Engineer: How does a nanobody grip a surface where exposed hydrophobic side chains lie beside charged ones, covering the former without stranding the latter? The target is a phosphopantetheine-binding protein from Methylosinus.

Target sequence: MADDPQEKAKLVEEIIEVIAAEGMVDRTKVTPDATIESLDLKSVDIVMILTALEEKFNVYIPMDGSLQDAKTVEALIGAIAEYVMKEREKQ

Starting nanobody: QVQLQESGGGLVQAGGSLRLSCAASRSLDNIYRMNWYRQPPGMQRELVATISGTGFTHYADSVKGRFTISRDRARNTVYLQMNSLKPEDTGVYYCNAIFIDSIYDSLDFYWGQGTQVTVSS

The predicted pose of the binder on its target:
């Protein structure tokens, strides 16, 4: 379950959709090498994205070093996805 | 500068209740999160409860079902209702607020001075 590639791929797509919707960013610009800076995402956008993800997945997403250090969208999504999957393993 | 003032701590018998308040010196409109942390005697500070700007809440496992975090936007205040208190809930409780600063594109962290909670057996 925790290592299911199909579940992870689906989760990543859901996270991308939230980033695009909450960040008001064209979905086609949300590529693996995009950066928070290149998408012009401000601090308010990031916290709105995180808040929406917490509500959607019913998980607490800590503002720890992994999230703070993420420079690319791929790194940010990876950190979020990993945390959500870990929380789901506790079932 | 934002000031956070905790109140409502004290001495209470096990099984009792207390309500902590954390009043902020400004509007909560740009708030990302308000948190309650506690520091038990001789131990590290630990997260107790959080409430997001949209009202999403989270609790440490040790307090789930006994503690409730809530917010009064008109009074710029966050509360922690603590029921069924146990001696292990003893510690200094700190309010923490994280604000979004759109001008500098940053998150600003503020801490209160803490309020003592002592639960006797």

Analyst: It has to match the chemistry patch by patch. All structures and outcomes here come from computation, not measurement. Numbering is sequential along each chain, without an antibody scheme. Each trial is compared with the template, the best design so far.

Engineer: The first trial is R33→K in CDR1. The arginine forms a salt bridge with target E54, packs against Y60, and hydrogen-bonds to Y60 and the I61 backbone.

Analyst: Predicted binding is essentially unchanged, so the template stays. Lysine loses the Y60 hydrogen bond but keeps the rest, suggesting that either positive side chain can serve.

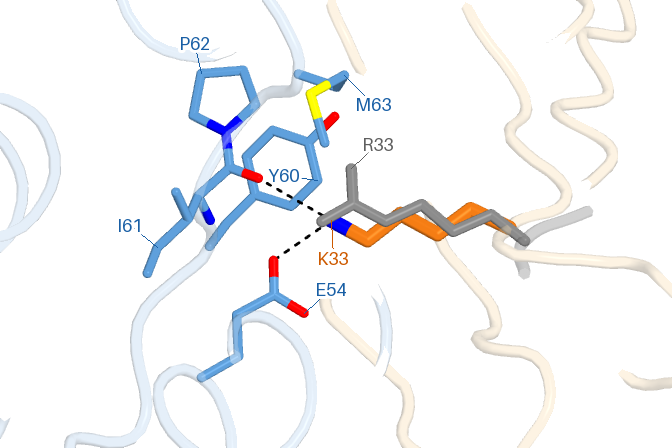
R33→K beside target E54, Y60 and I61, with the old side chain gray, the new one orange and target residues blue. In every panel, a dashed line is a polar contact in that particular model; some don't hold up in repeat predictions, and the text doesn't count them.

Engineer: What about R33→D, reversing the charge facing target E54?

Analyst: It comes out far behind in the prediction, with no reliable pose. A short acid cannot replace the salt bridge and probably repels E54.

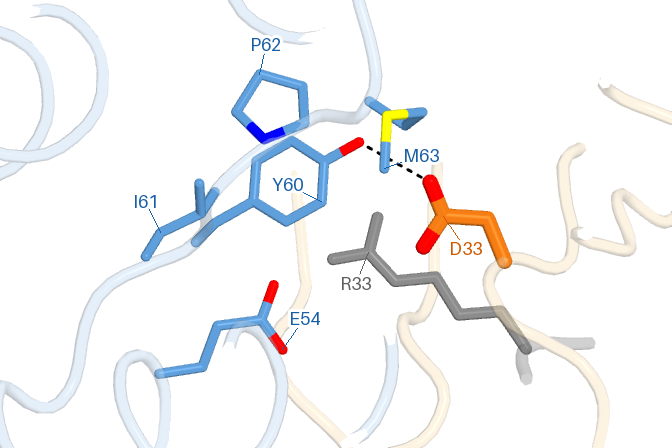
R33→D near target E54, Y60 and I61.

Engineer: Next is Y32→W with R33→Y. Binder Y32 rests against target V47 and M63, while R33 pairs with E54.

Analyst: This is a much poorer predicted binder, and its placement is uncertain. Lost charge or added bulk could be responsible.

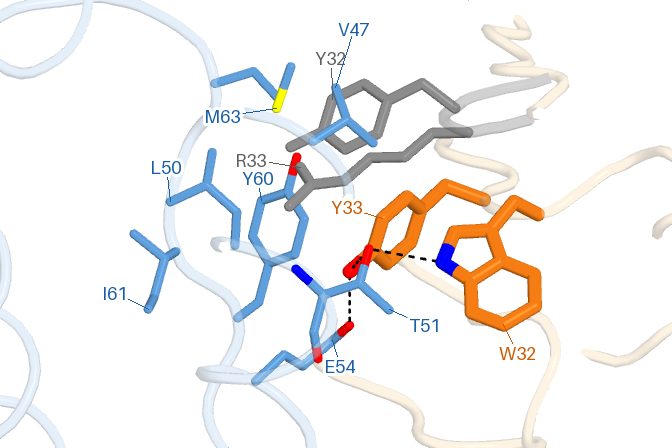
Y32→W and R33→Y among target V47, E54, Y60 and M63.

Engineer: And R33→A, trimming the partner of target E54 to a methyl group?

Analyst: It underperforms badly in silico, without a credible pose. Alanine brings neither repulsion nor bulk, so losing the long positive side chain seems harmful in itself.

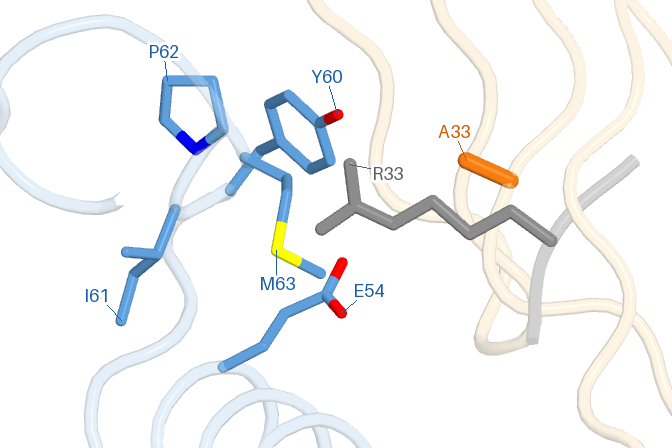
R33→A near target E54, Y60 and I61.

Engineer: Consider Y32→L with D105→S. Y32 covers target V47 and M63, while D105 in CDR3 lies against K42 and hydrogen-bonds to S43.

Analyst: The pair is predicted to impair binding severely, and no dependable pose emerges. Losing the ring or the acid might matter, but their effects cannot be separated.

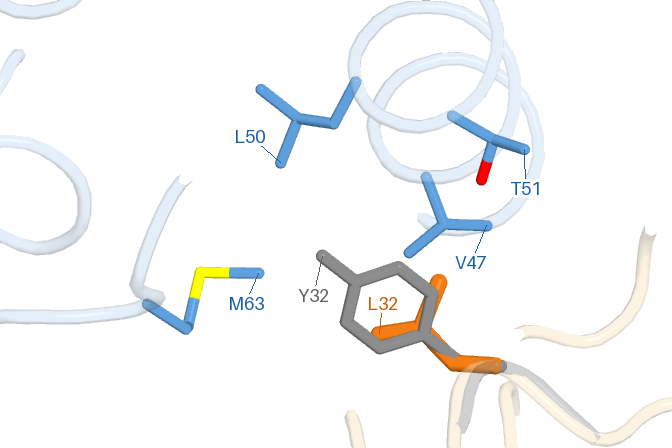
Y32→L, laid onto the earlier design's pose, near target V47, L50 and M63.

Engineer: How about I100→V with L107→F in CDR3? I100 contacts target V44 and V47, and L107 contacts V47.

Analyst: Predicted binding is improved, and this becomes the template. V100 keeps those contacts and adds S43, while F107 spreads across S43, I46, V47 and M63. Elsewhere, binder D61 gains a salt bridge with target K90, and R33 loses its Y60 hydrogen bond. Fuller hydrophobic coverage is a plausible reason, though neither edit can be credited alone.

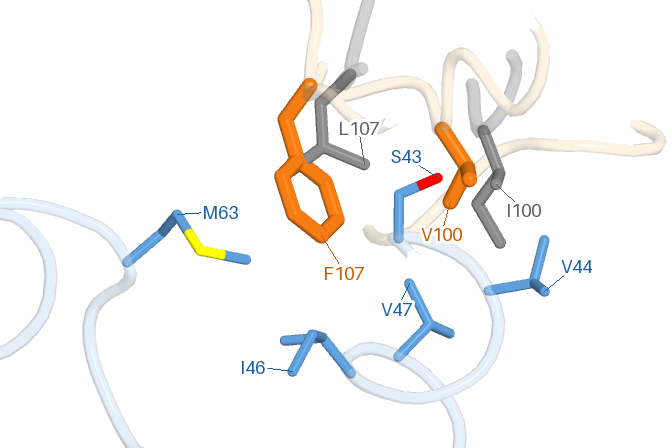
I100→V and L107→F against target S43, V44, I46, V47 and M63.

Engineer: Now I98→V with D105→N. I98 only grazes target M63, and D105 leans on K42.

Analyst: That comes out behind in the prediction. N105 still meets K42, but V100's neighbor in the loop, V98, has no lasting target contact. Even slight coverage of M63 may count, though either edit could be responsible.

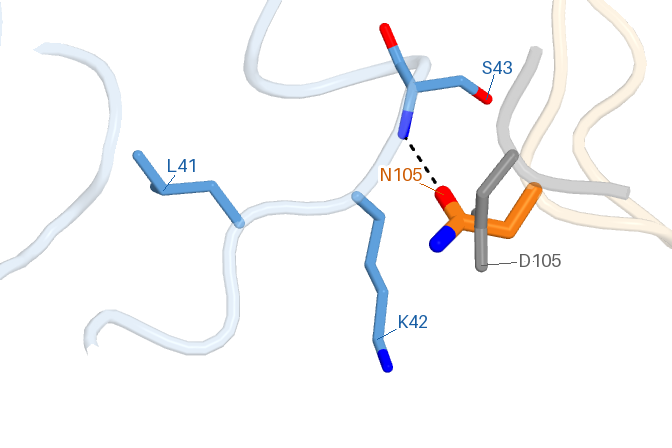
D105→N beside target L41, K42 and S43.

Engineer: What does R33→Y do alone? Here the arginine pairs with target E54 and packs against Y60.

Analyst: Predicted binding is sharply reduced, with no trustworthy pose. Tyrosine cannot supply the charge that E54 seems to need. This edit could account for the earlier result with Y32→W, leaving tryptophan's effect unknown.

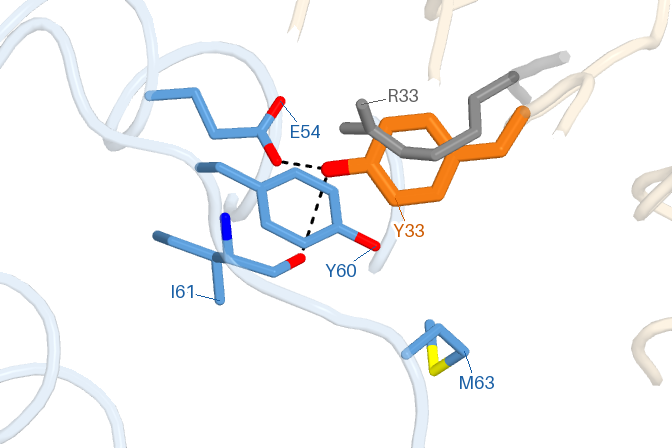
R33→Y near target E54, Y60 and I61.

Engineer: And D105→N alone, where the aspartate touches target K42?

Analyst: Predicted binding holds about level, and the template stays. Asparagine keeps the K42 contact and hydrogen-bonds to the S43 backbone, so the charge appears dispensable. That points toward I98→V, alone or in combination, as the earlier pair's liability.

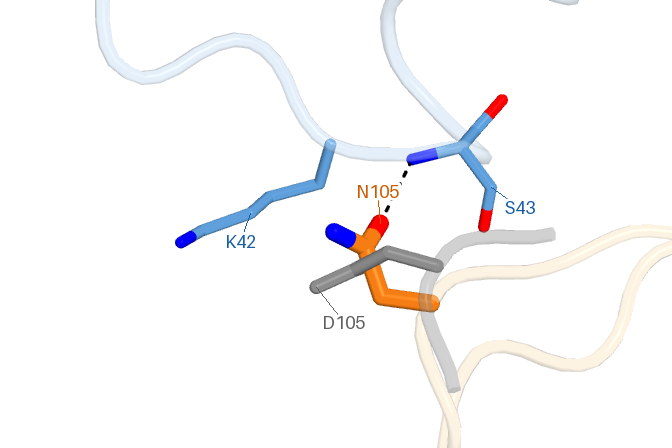
D105→N beside target K42 and S43.

Engineer: Next is S52→L in CDR2, where serine makes no consistent target contact.

Analyst: It outperforms the template in silico and is carried forward. Leucine reaches target T51 and E54, probably filling space that serine leaves empty. Binder Y37 also gains a hydrogen bond to target Y60, although binder T50 and T54 lose packing contacts.

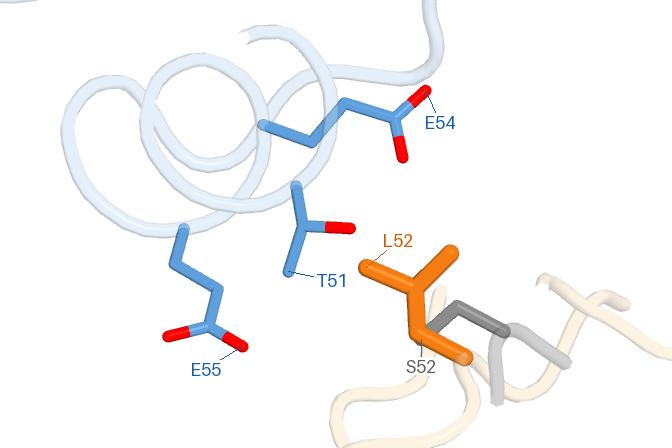
S52→L beside target T51, E54 and E55.

Engineer: What about V100→T? The valine sits against target S43, V44 and V47.

Analyst: It is a far poorer predicted binder. Threonine retains only V47. The shapes are similar, so the likely cost is a hydroxyl replacing a methyl against a largely hydrophobic surface.

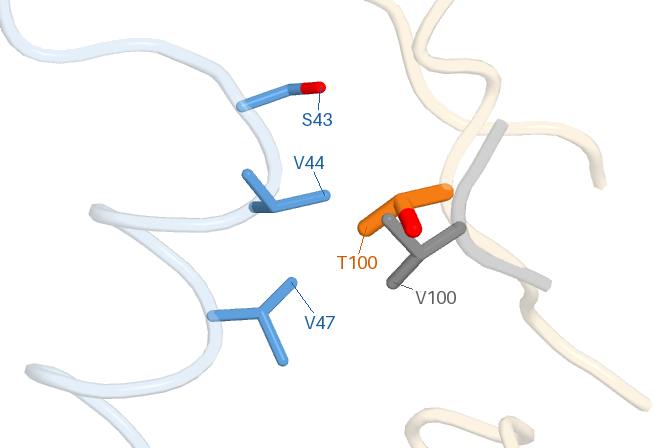
V100→T near target S43, V44 and V47.

Engineer: And S102→V in CDR3, where serine just brushes target S43 and V44?

Analyst: Predicted binding hardly moves, so the edit is not kept. Valine merely skims V44, apparently too peripheral for added hydrophobicity to help.

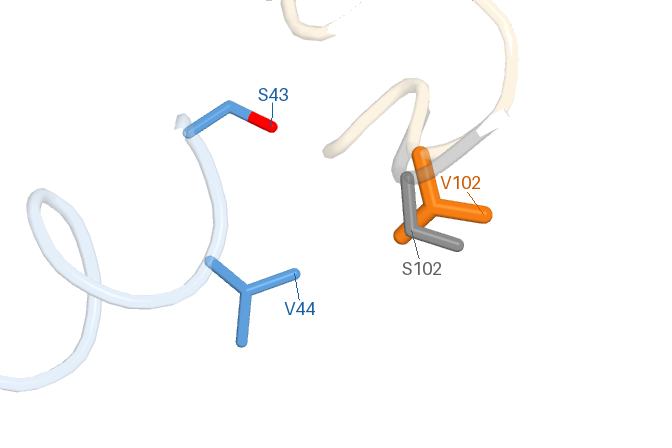
S102→V near target S43 and V44.

Engineer: Take Y32→T with F107→N. Y32 now covers target V47, L50 and M63, and F107 covers S43, I46, V47 and M63.

Analyst: The pair underperforms in silico. T32 loses steady contact, N107 keeps only M63, and binder R33 and Y37 lose contacts with target Y60. Small polar residues probably leave the hydrophobic patch exposed, though each edit's share is unknown.

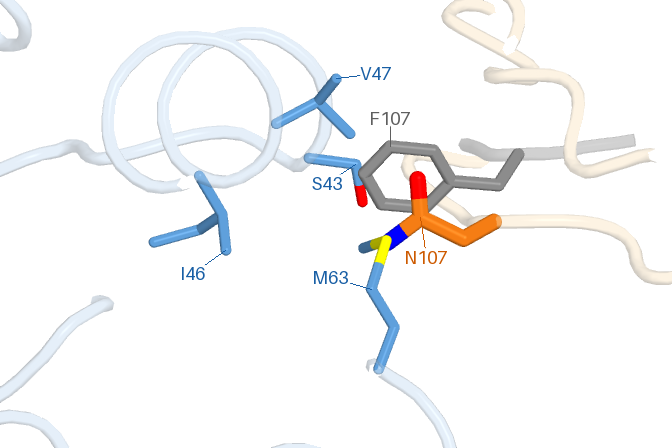
F107→N near target S43, I46, V47 and M63.

Engineer: What of Y32→R with S106→T? Y32 lies on target V47, L50 and M63, while S106 scarcely reaches S43.

Analyst: Predicted binding is greatly reduced, and the pose is unresolved. A charge on that hydrophobic patch is a reasonable suspect, but S106→T may contribute.

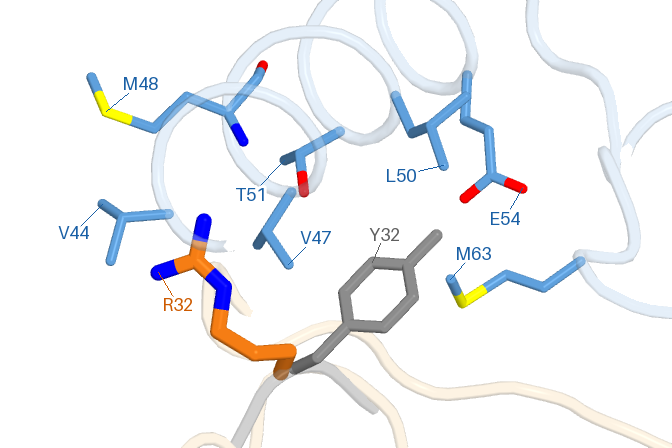
Y32→R, laid onto the earlier design's pose, near target V47, L50 and M63.

Engineer: Then D105→W? The aspartate contacts target K42 and hydrogen-bonds to the S43 backbone.

Analyst: It is predicted to impair binding heavily, with no convincing pose. Since asparagine is tolerated, bulk or lost hydrogen-bonding geometry is a likelier cause than lost charge.

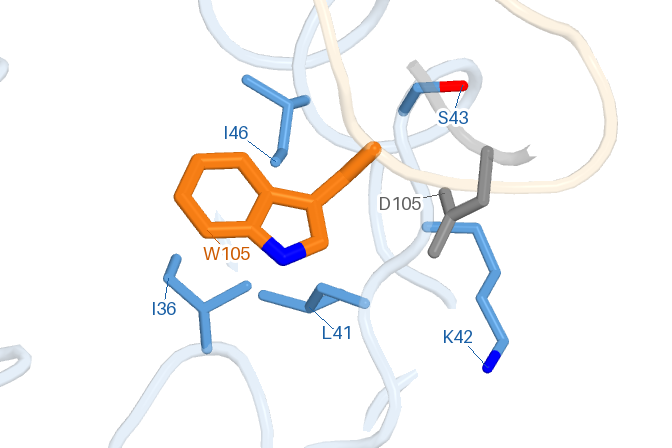
D105→W, laid onto the earlier design's pose, near target K42, S43 and I46.

Engineer: How does H58→Y fare in CDR2? The histidine packs against target V59 and Y60.

Analyst: It comes out ahead in the prediction and becomes the template. Tyrosine keeps those contacts, adds target N58 and E87, and hydrogen-bonds to E87 and K90. Its longer reach and hydroxyl probably let it join the target's loop to the nearby helix. Binder Y32 also gains a hydrogen bond to target E54.

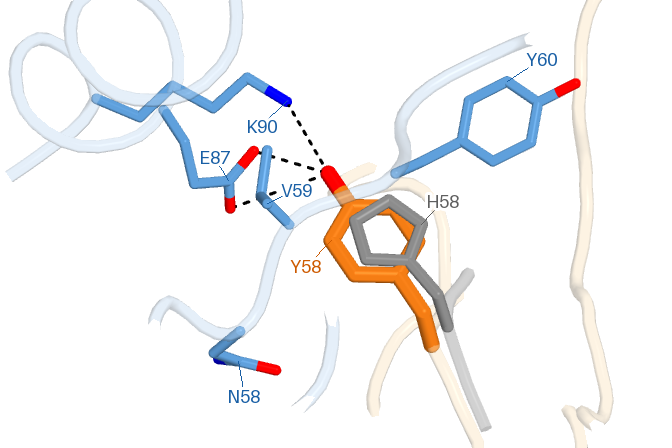
H58→Y among target N58, V59, Y60, E87 and K90.

Engineer: Consider F56→M with D105→E. F56 in CDR2 lies across target E54, E55 and N58, and D105 touches K42.

Analyst: Together they fall far behind in the prediction, without a settled pose. Methionine lacks the flat ring and glutamate lengthens the acid; either could disturb the fit.

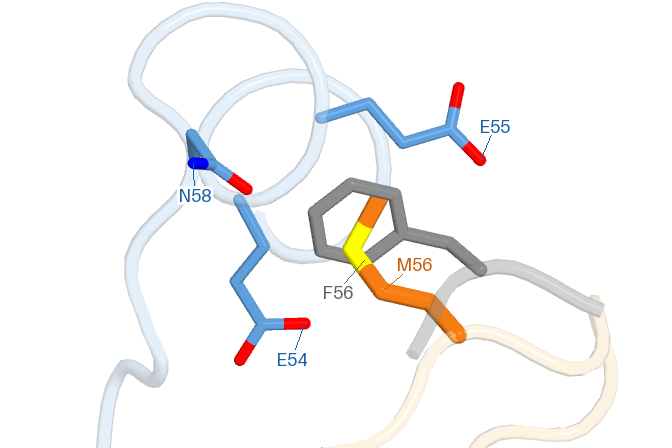
F56→M near target E54, E55 and N58.

Engineer: What about R33→K on this template? The arginine pairs with target E54 and packs against Y60.

Analyst: It is a better predicted binder and is kept. Lysine holds the salt bridge, gives up the Y60 packing and hydrogen-bonds to the I61 backbone, while binder Y32 now packs against E54. The starting arginine already has that backbone bond, but this template's lacks it, which may explain why the same edit is neutral there and helpful here.

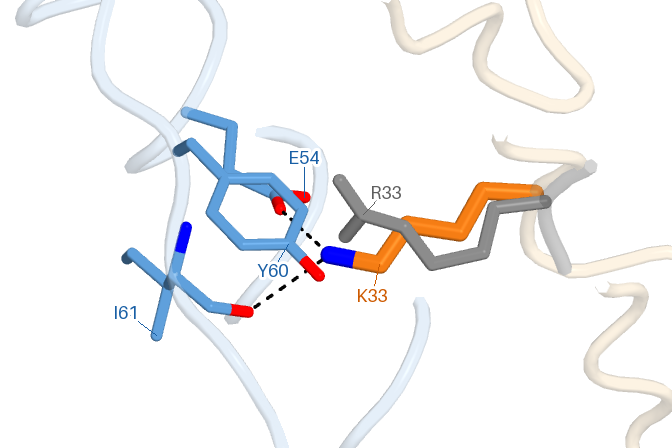
R33→K beside target E54, Y60 and I61.

Engineer: Which design is best overall?

Analyst: That one, which carries R33→K, S52→L, H58→Y, I100→V and L107→F. Its predicted binding is greatly improved over the start, and the interface is modelled with confidence.

Final nanobody: QVQLQESGGGLVQAGGSLRLSCAASRSLDNIYKMNWYRQPPGMQRELVATILGTGFTYYADSVKGRFTISRDRARNTVYLQMNSLKPEDTGVYYCNAIFVDSIYDSFDFYWGQGTQVTVSS

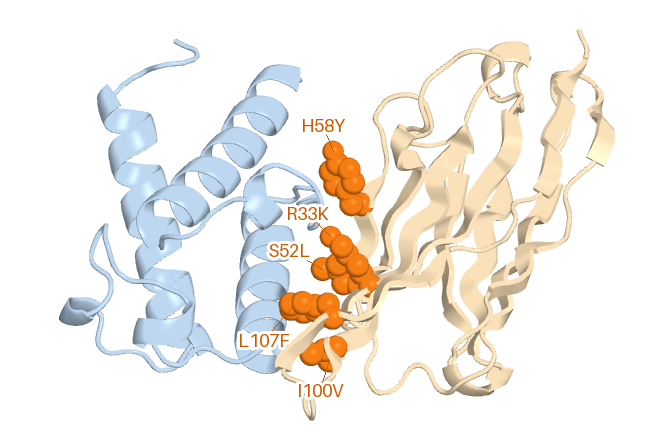
The final complex, with the target pale blue, the binder pale orange and side chains that differ from the start as orange spheres.

Engineer: So what does this target want from a binder?

Analyst: The predictions favor a long positive side chain at binder position 33, facing target E54, with lysine preferred in the final setting. They favor hydrophobic cover over target V44, I46, V47, L50 and M63, supplied by binder Y32, V100 and F107, with I98 and F109 also meeting M63. The case for the rings at 32 and 107 rests on paired edits.

In CDR2, they favor leucine at 52 against target T51 and E54, and tyrosine at 58 reaching target E87 and K90. Binder F56 lies on target E55 and N58, while framework Y37 and L47 meet target Y60. Position 105 suits a compact polar residue, aspartate or asparagine, beside target K42 and S43.

They argue against neutral or acidic residues at 33, a hydroxyl at 100 and a bulky ring at 105, and, less firmly, against shortening I98 or putting small polar or charged residues over the hydrophobic patch.